The target is a DUF4258 domain-containing protein from Mycoplasmatota: MYKLTHHSRIRAIQRLVLQEKSDIFIDSEINDILRGILPYYIDKANNGYFEIPKKFLIEKNKRTYAVINLNDNVITTISPISPSKFIKIYAMS

The starting binder is a nanobody, numbered sequentially along its chain: QLQLVESGGGLVQAGGSMRLSCAASRNVATDTLGWHRQAPGKQRELVAKIERSSTDYADSVKGRFTISRDNTKNTVYLQMNSLKVEDTAVYYCAALDSKTKKLYWGQGTQVTVSS

A model of the two together, with the target as the first chain:
């Protein structure tokens, strides 16, 4: 299963329509949301960029991605920044 | 555990067609299956995906590529028509296990489109 960090749980609460916001249920609900989603991009550091369906977004006018380190299946953030722009800003530093 | 084996890649002239196949080592009817590609010096990117009968495509291949599957053979296909030089890449079969969420990859097959 995909694991969350403290940071990515905070981003999930901020950006996703969740039924339950307790820690126990957030991890399970995020994994259900990502069920059946393949990554749009995989960068050279093996991070996958998984587009979250609009129905689960608080801000539906922004395409939003779960950024997942595929080496350890950790969701590092949930970001409304496109994969190519995210890679430019964060992966190059 | 799931093993994926691609076949069908090779050299093709621009404007031509090619069909890729990916055989899975177990039943994948409930899994999400897809094709990714990686051109030299670029990120691996999604080309097409299929979940049950629902399909989706990258904008760059819409109308030219078709993903399909035969669940009786545990096989997913990518039919590539009107091939362009920019379609040159290693193509990878991908499967997302619906139960474990584990992502599996094939070894990749080279597609080279010559002008």
């Amino acid at each position: 299963m995909y694991k969350l960090t403290h940071h990515s749980r905070i981003r999930a609460i901020q950006r996703l329509v969740l039924q339950e916001k307790s820690d126990i249920f957030i991890d399970s609900e995020i994994n259900d949301i990502l069920r059946g989603i393949l990554p749009y991009y995989i960068d050279k550091a093996n991070n996958g960029y998984f587009e979250i369906p609009k129905k689960f977004l608080i801000e539906k006018n922004k395409r939003t991605y779960a950024v997942i380190n595929l080496n350890d299946n950790v969701i590092t953030t949930i970001s409304p920044i496109s994969p190519s722009k995210f890679i430019k800003i964060y992966a190059m530093s | 555990q799931l093993q994926l084996v691609e076949s069908g890649g090779g050299l093709v002239q621009a404007g031509g067609s090619m069909r890729l196949s990916c055989a899975a080592s177990r039943n994948v009817a409930t899994d999400t299956l897809g094709w990714h590609r990686q051109a030299p010096g670029k990120q691996r990117e999604l080309v097409a995906k299929i979940e049950r009968s629902s399909t989706d495509y990258a904008d760059s291949v819409k109308g030219r590529f078709t993903i399909s599957r035969d669940n009786t053979k545990n096989t997913v296909y990518l039919q590539m028509n009107s091939l362009k030089v920019e379609d040159t890449a290693v193509y990878y079969c991908a499967a997302l296990d619906s139960k474990t969420k584990k992502l599996y990859w094939g070894q990749g097959t080279q597609v080279t489109v010559s002008s």

All structures here are computed, and every binding outcome is judged from them rather than measured.

What happens with tyrosine in place of the binder's Thr32 and tryptophan in place of Lys99? Thr32, in CDR1, hydrogen-bonds to the backbone of target Gly36 and rests against Gly36 and Leu38, while Lys99, in CDR3, has no consistent partner.

Predicted binding is weaker, and the starting design remains the parent sequence. The variant has no reliable placement on the target, so its contacts are unknown. Tyrosine may be too long to preserve the hydrogen bond, but either replacement could be responsible.

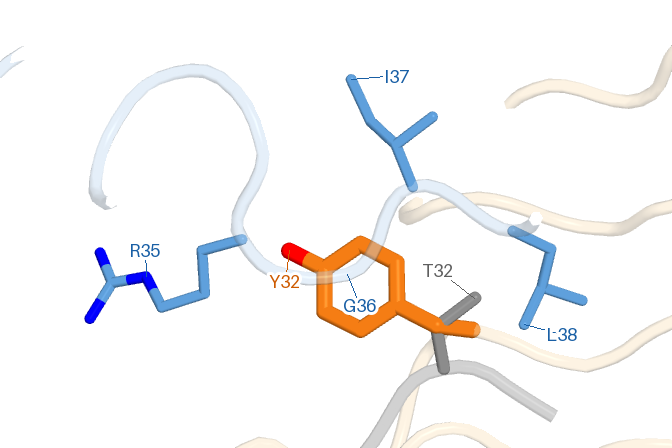
Tyrosine (orange) in place of Thr32 (gray), with target Arg35, Gly36, Ile37 and Leu38 in blue. Only one of the repeated predictions is pictured each time, with dashes for its possible hydrogen bonds; some don't hold up in repeat predictions, and the text doesn't count them.

What does tyrosine in place of Ser98 do? This CDR3 residue hydrogen-bonds through its backbone to target Arg35.

The replacement is predicted to be harmless but brings no gain, and it is not kept. Tyr98 lies against Arg35, and this packing may offset the lost hydrogen bond.

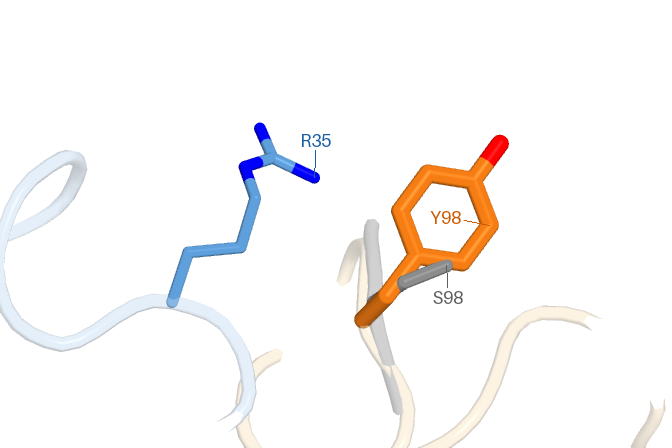
Tyrosine in place of Ser98, beside target Arg35.

How does glutamine in place of Thr32 fare, given threonine's contacts with target Gly36 and Leu38?

Predicted affinity falls, so threonine stays. No dependable complex emerges. Glutamine can also donate hydrogen bonds, which suggests that its length or flexibility is the difficulty.

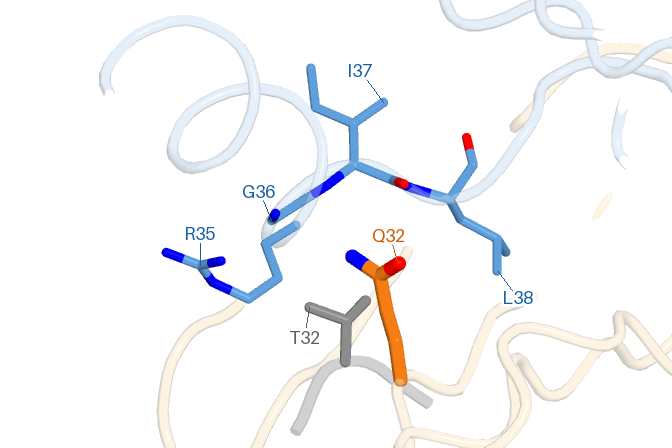
Glutamine in place of Thr32, with target Arg35 through Leu38.

What follows from glycine in place of both Ala94 and Ser98 in CDR3? Ala94 grazes target Leu38, and the backbone of Ser98 bonds to target Arg35.

The pair is predicted to be harmful and is dropped. The binder's position becomes uncertain, perhaps because glycines give the loop more freedom to stray from its binding shape.

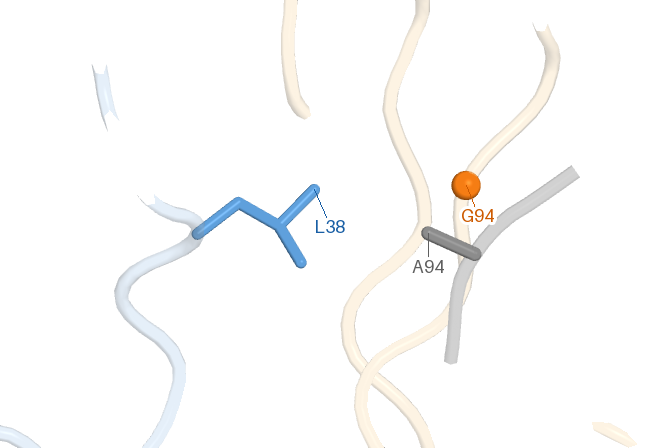
Glycine in place of Ala94, near target Leu38.

What about asparagine in place of Thr32 with serine in place of Leu96? Thr32 meets target Gly36 and Leu38, while Leu96, in CDR3, leans on target Gly36 and Ile37.

Predicted affinity rises, and both replacements enter the parent sequence. Asn32 keeps the hydrogen bond to the Gly36 backbone, and Ser96 adds its own while touching Gly36 and Leu38. Elsewhere, binder Gly41 gains a backbone hydrogen bond to target Lys44, and binder Lys101 bonds to target Asn31 and Asp32, although binder His36 and Leu46 lose their packing against Leu38. Short polar side chains plausibly suit this exposed target backbone, but the round does not separate their contributions.

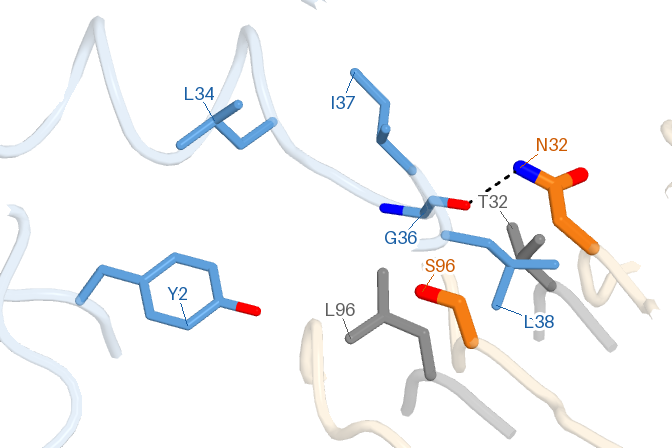
Serine in place of Leu96 and asparagine in place of Thr32, with target Gly36, Ile37 and Leu38.

How does the binder respond to tyrosine in place of Ala94 and histidine in place of Lys101? Ala94 just reaches target Leu38. Lys101, in CDR3, hydrogen-bonds to the backbone of target Asn31, forms a salt bridge with Asp32 and lies against the similarly charged Arg35.

Predicted binding is much weaker, and neither replacement is kept. There is no trustworthy arrangement to inspect. Tyrosine may overfill the space beside Leu38, or histidine may fall short of lysine's partners.

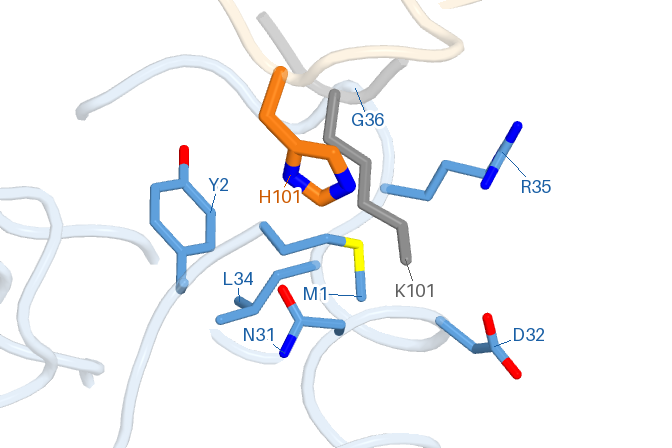
Histidine in place of Lys101, with target Asn31, Asp32 and Arg35.

What is the effect of leucine in place of both Lys49 and Ser96? Lys49, in CDR2, brushes target Leu38, and Ser96 bonds to the backbone of target Gly36.

Predicted affinity falls sharply, leaving the parent sequence unchanged. The variant cannot be placed with confidence. Leucine lacks serine's hydroxyl, but the starting design accommodates Leu96, so the loss of Lys49 may matter too.

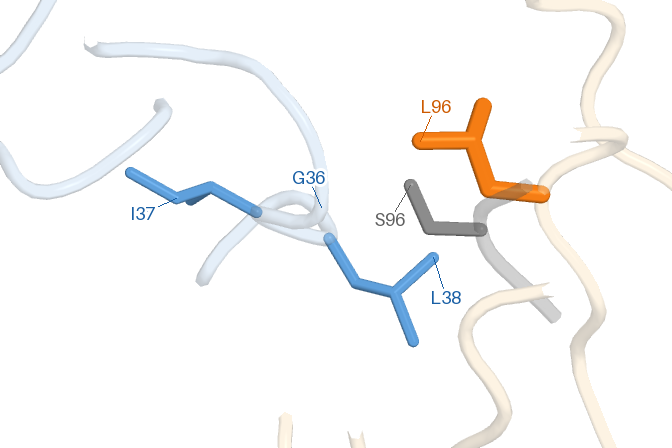
Leucine in place of Ser96, with target Gly36, Ile37 and Leu38.

What does asparagine in place of Gly34 bring? This CDR1 glycine makes only glancing contact with target Leu38.

The replacement is predicted to be very harmful and is discarded. With no settled complex, the cause has to be inferred: a side chain here may crowd Leu38 or disturb the binder's own fold. A residue with little contact need not have room to grow.

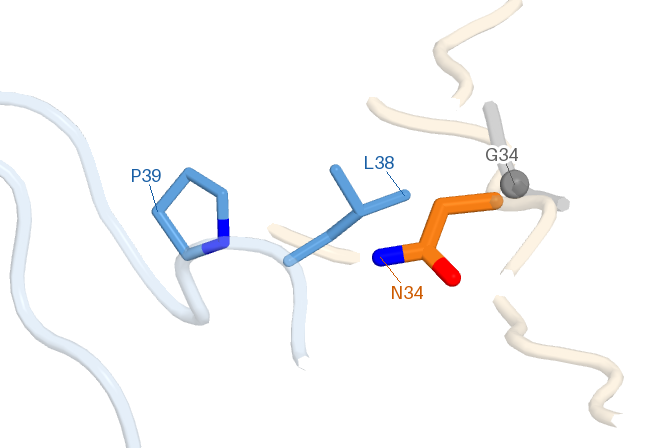
Asparagine in place of Gly34, near target Leu38 and Pro39.

How do lysine in place of Gly34 and aspartate in place of Leu103 perform? Gly34 borders target Leu38, and Leu103, in CDR3, nestles against target Pro39 and Phe50.

Predicted binding is far weaker, so the parent sequence stands. The new contacts are unresolved, but both replacements bring charge toward nonpolar residues, where shedding water is likely to be costly.

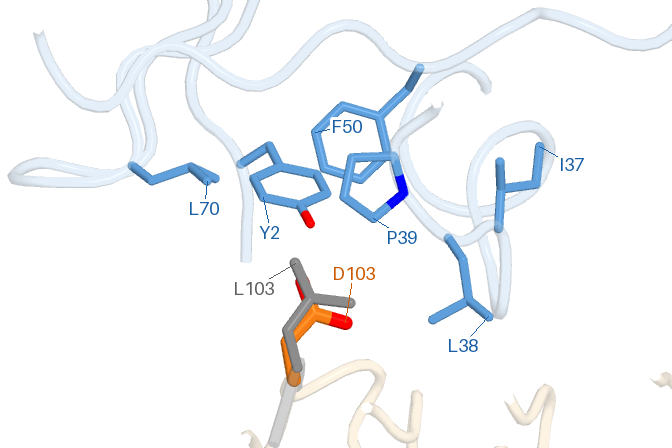
Aspartate in place of Leu103, overlaid on the parent's pose, with target Pro39, Phe50 and Leu70.

What comes of leucine in place of Ser96 and phenylalanine in place of Leu103? The serine contacts target Gly36 and Leu38, and Leu103 meets target Pro39 and Phe50.

Predicted affinity falls steeply, and the pair is set aside. No clear binding mode appears. Phenylalanine keeps position 103 nonpolar, so its rigid ring may be a poor fit, though the loss of serine's hydrogen bond could contribute.

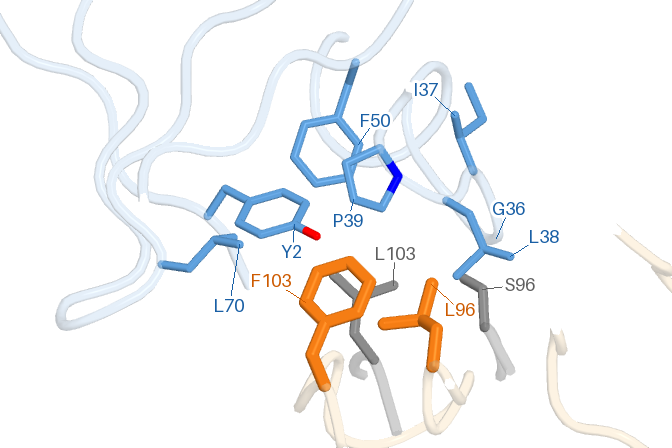
Phenylalanine in place of Leu103 and leucine in place of Ser96, with target Gly36, Leu38, Pro39 and Phe50.

What if the binder has glutamate in place of Lys99 and tyrosine in place of Leu103? In the current parent sequence, the backbone of Lys99 bonds to target Arg35, while Leu103 touches target Pro39 and Phe50.

The combination is predicted to be harmful and is not retained. Glutamate might be expected to attract Arg35, but the model is too uncertain to show any such pairing. An awkward ring at position 103 is again a possible, unisolated cause.

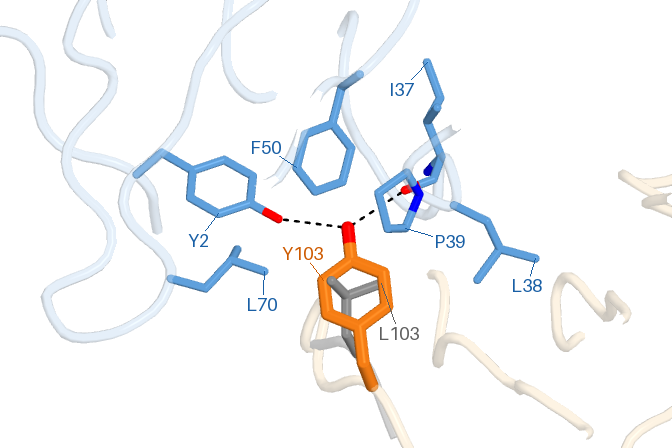
Tyrosine in place of Leu103, with target Pro39, Phe50 and Leu70.

Where does histidine in place of Gly34, with phenylalanine in place of Leu103, lead? The glycine skims target Leu38, and the leucine sits on target Pro39 and Phe50.

Predicted binding is much weaker, and both are dropped. The binder finds no convincing position. Each replacement adds bulk near the target's Leu38 and Pro39, making crowding a reasonable guess.

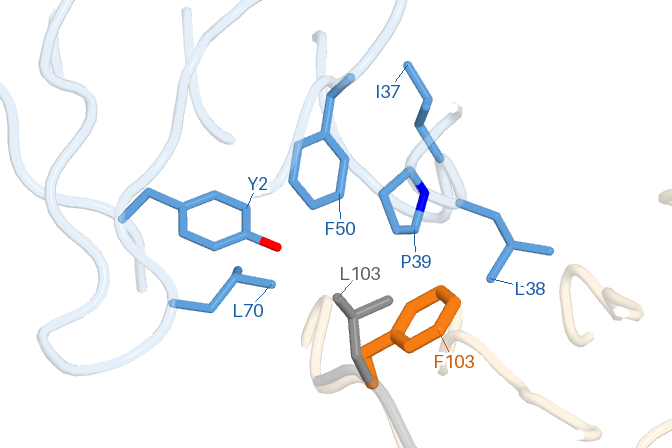
Phenylalanine in place of Leu103, overlaid on the parent's pose, with target Leu38, Pro39 and Phe50.

How about threonine in place of Gly34 and valine in place of CDR3's Ala95? Both original residues lie at the edge of contact with target Leu38.

These replacements are predicted to be very harmful, and the parent sequence holds. No reliable contacts can be read. Every variant that gives position 34 a side chain fares badly, suggesting a need for glycine, although valine may share the blame here.

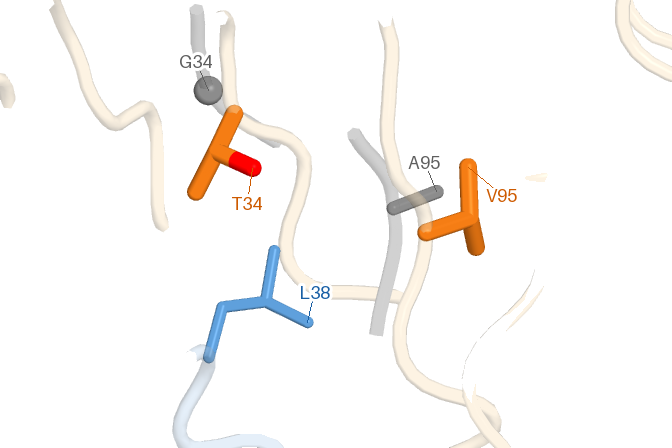
Threonine in place of Gly34 and valine in place of Ala95, beside target Leu38.

What results from methionine in place of Lys101? The lysine bonds to target Asn31 and Asp32 while sitting close to the positive charge of target Arg35.

Predicted affinity rises greatly, and Met101 joins the parent sequence. It settles against target Tyr2, Leu34 and Arg35, and binder Leu103 now reaches target Leu70. This lone replacement earns the credit despite giving up a salt bridge. Relief from repulsion by Arg35, together with the new packing, probably outweighs the lost polar bonds.

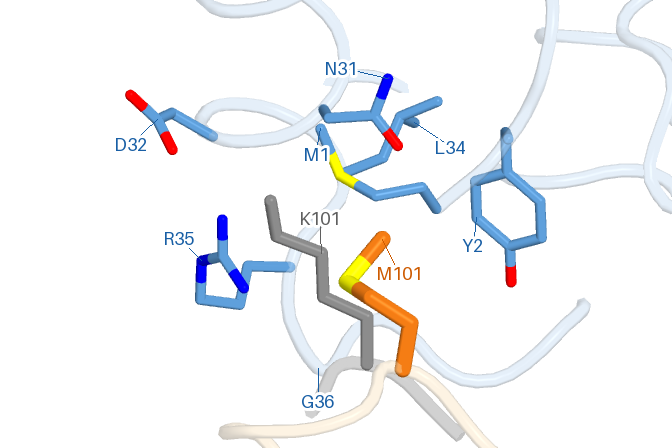
Methionine in place of Lys101, with target Tyr2, Asn31, Asp32, Leu34 and Arg35.

What do leucine in place of Ser96 and isoleucine in place of Ser98 do? Ser96 hydrogen-bonds to target Gly36, and the Ser98 backbone to target Arg35.

The pair is predicted to be harmless, but offers no advantage and is not adopted. Leu96 rests on target Gly36 and Ile37, and Ile98 on Arg35. Binder Gly41, Leu103 and Trp105 lose their respective contacts with target Lys44, Leu70 and Pro39. New nonpolar packing may balance these losses and the missing serine bonds. Leu96 is therefore tolerable in this setting, which cautions against blaming it alone for earlier setbacks.

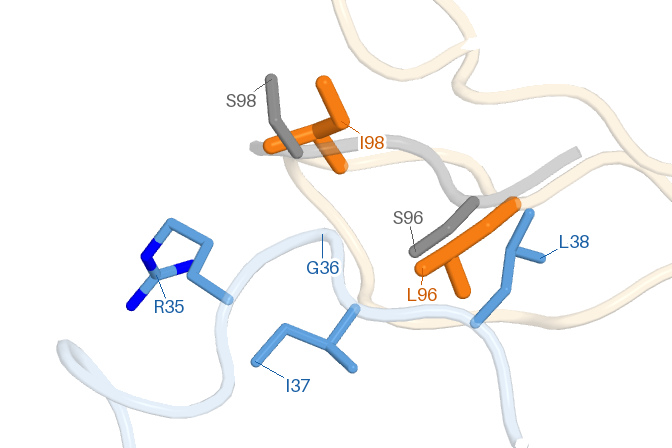
Leucine in place of Ser96 and isoleucine in place of Ser98, with target Arg35 through Leu38.

How does the design fare with histidine in place of Asn32 and phenylalanine in place of Met101? Asn32 bonds to the backbone of target Gly36, and Met101 contacts target Tyr2, Leu34 and Arg35.

Predicted binding is weaker, so neither is carried forward. His32 preserves the hydrogen bond. Phe101 touches target Met1, Tyr2, Asn31 and Arg35 but not Leu34, and binder Trp105 parts from target Pro39. The rings may fit less snugly, though the contacts do not clearly explain the result.

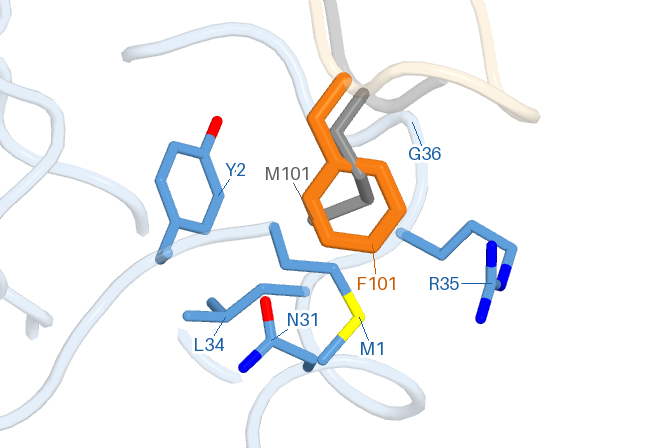
Phenylalanine in place of Met101, with target Met1, Tyr2, Asn31, Leu34 and Arg35.

What happens with threonine in place of Asn32 and serine in place of Met101? Again, the outgoing asparagine bonds to target Gly36, and the methionine lies against target Tyr2, Leu34 and Arg35.

The pair is predicted to be helpful, and both are kept. Thr32 retains the hydrogen bond and touches target Leu38, as binder His36 and Ala94 now do. Ser101 stays against Tyr2 and bonds to the Gly36 backbone, while binder Ser98 loses its bond to Arg35. Closer packing around Leu38 and the new hydrogen bond may explain the gain, but neither replacement is tested alone.

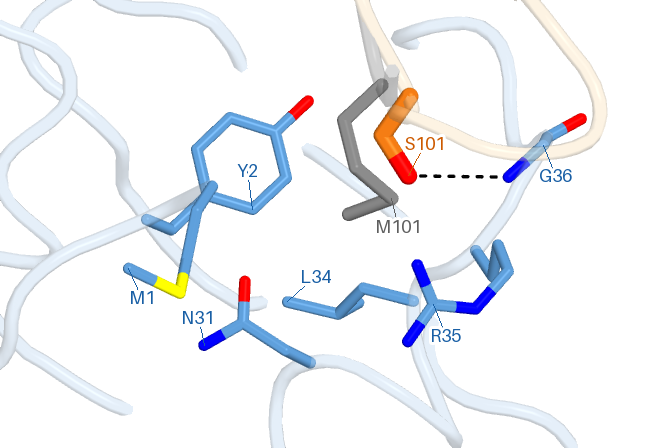
Serine in place of Met101, with target Tyr2, Leu34, Arg35 and Gly36.

That round yields the best design overall: QLQLVESGGGLVQAGGSMRLSCAASRNVATDTLGWHRQAPGKQRELVAKIERSSTDYADSVKGRFTISRDNTKNTVYLQMNSLKVEDTAVYYCAASDSKTSKLYWGQGTQVTVSS

It differs from the start only by serine in place of Leu96 and of Lys101. Its predicted binding is far stronger, and the modelled interface carries moderate confidence.

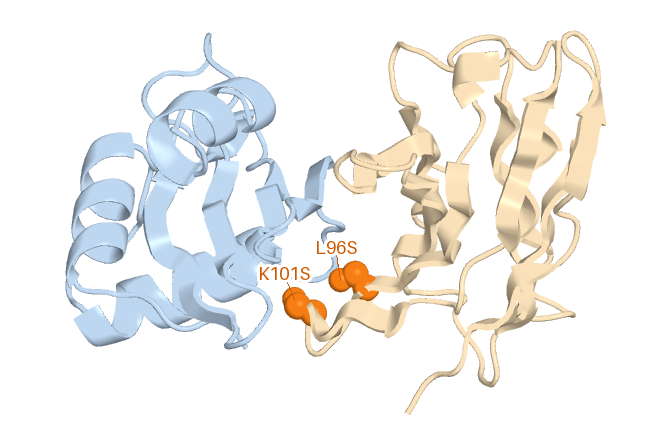
The final complex, with the target pale blue, the binder pale orange and the side chains that differ from the start as orange spheres.

The predictions favor a binder that hydrogen-bonds along the target's backbone from Gly36 to Ile42 and packs around Leu38 and Pro39. Small polar side chains serve the target's loop: binder Thr32 and Ser101 bond to the backbone of Gly36, and Ser96 to that of Ile37. Position 101 does best uncharged, as serine or methionine, probably because target Arg35 is close. Binder Leu103 suits the nonpolar patch of target Pro39, Phe50 and Leu70, and Trp105 covers target Pro39 and Ile42. In the binder's framework, His36 bonds to the backbone of target Pro39, while Arg44 and Leu46 pair backbone to backbone with target Ile42 and Tyr40. Binder position 98 appears tolerant of larger residues.

The predictions argue most directly against a side chain at binder position 34, glutamine at 32 and lysine at 101. Less certainly, because these come only in pairs of replacements, they also disfavor rings at 32, rings or negative charge at 103, and larger residues at 94 and 95 beside target Leu38.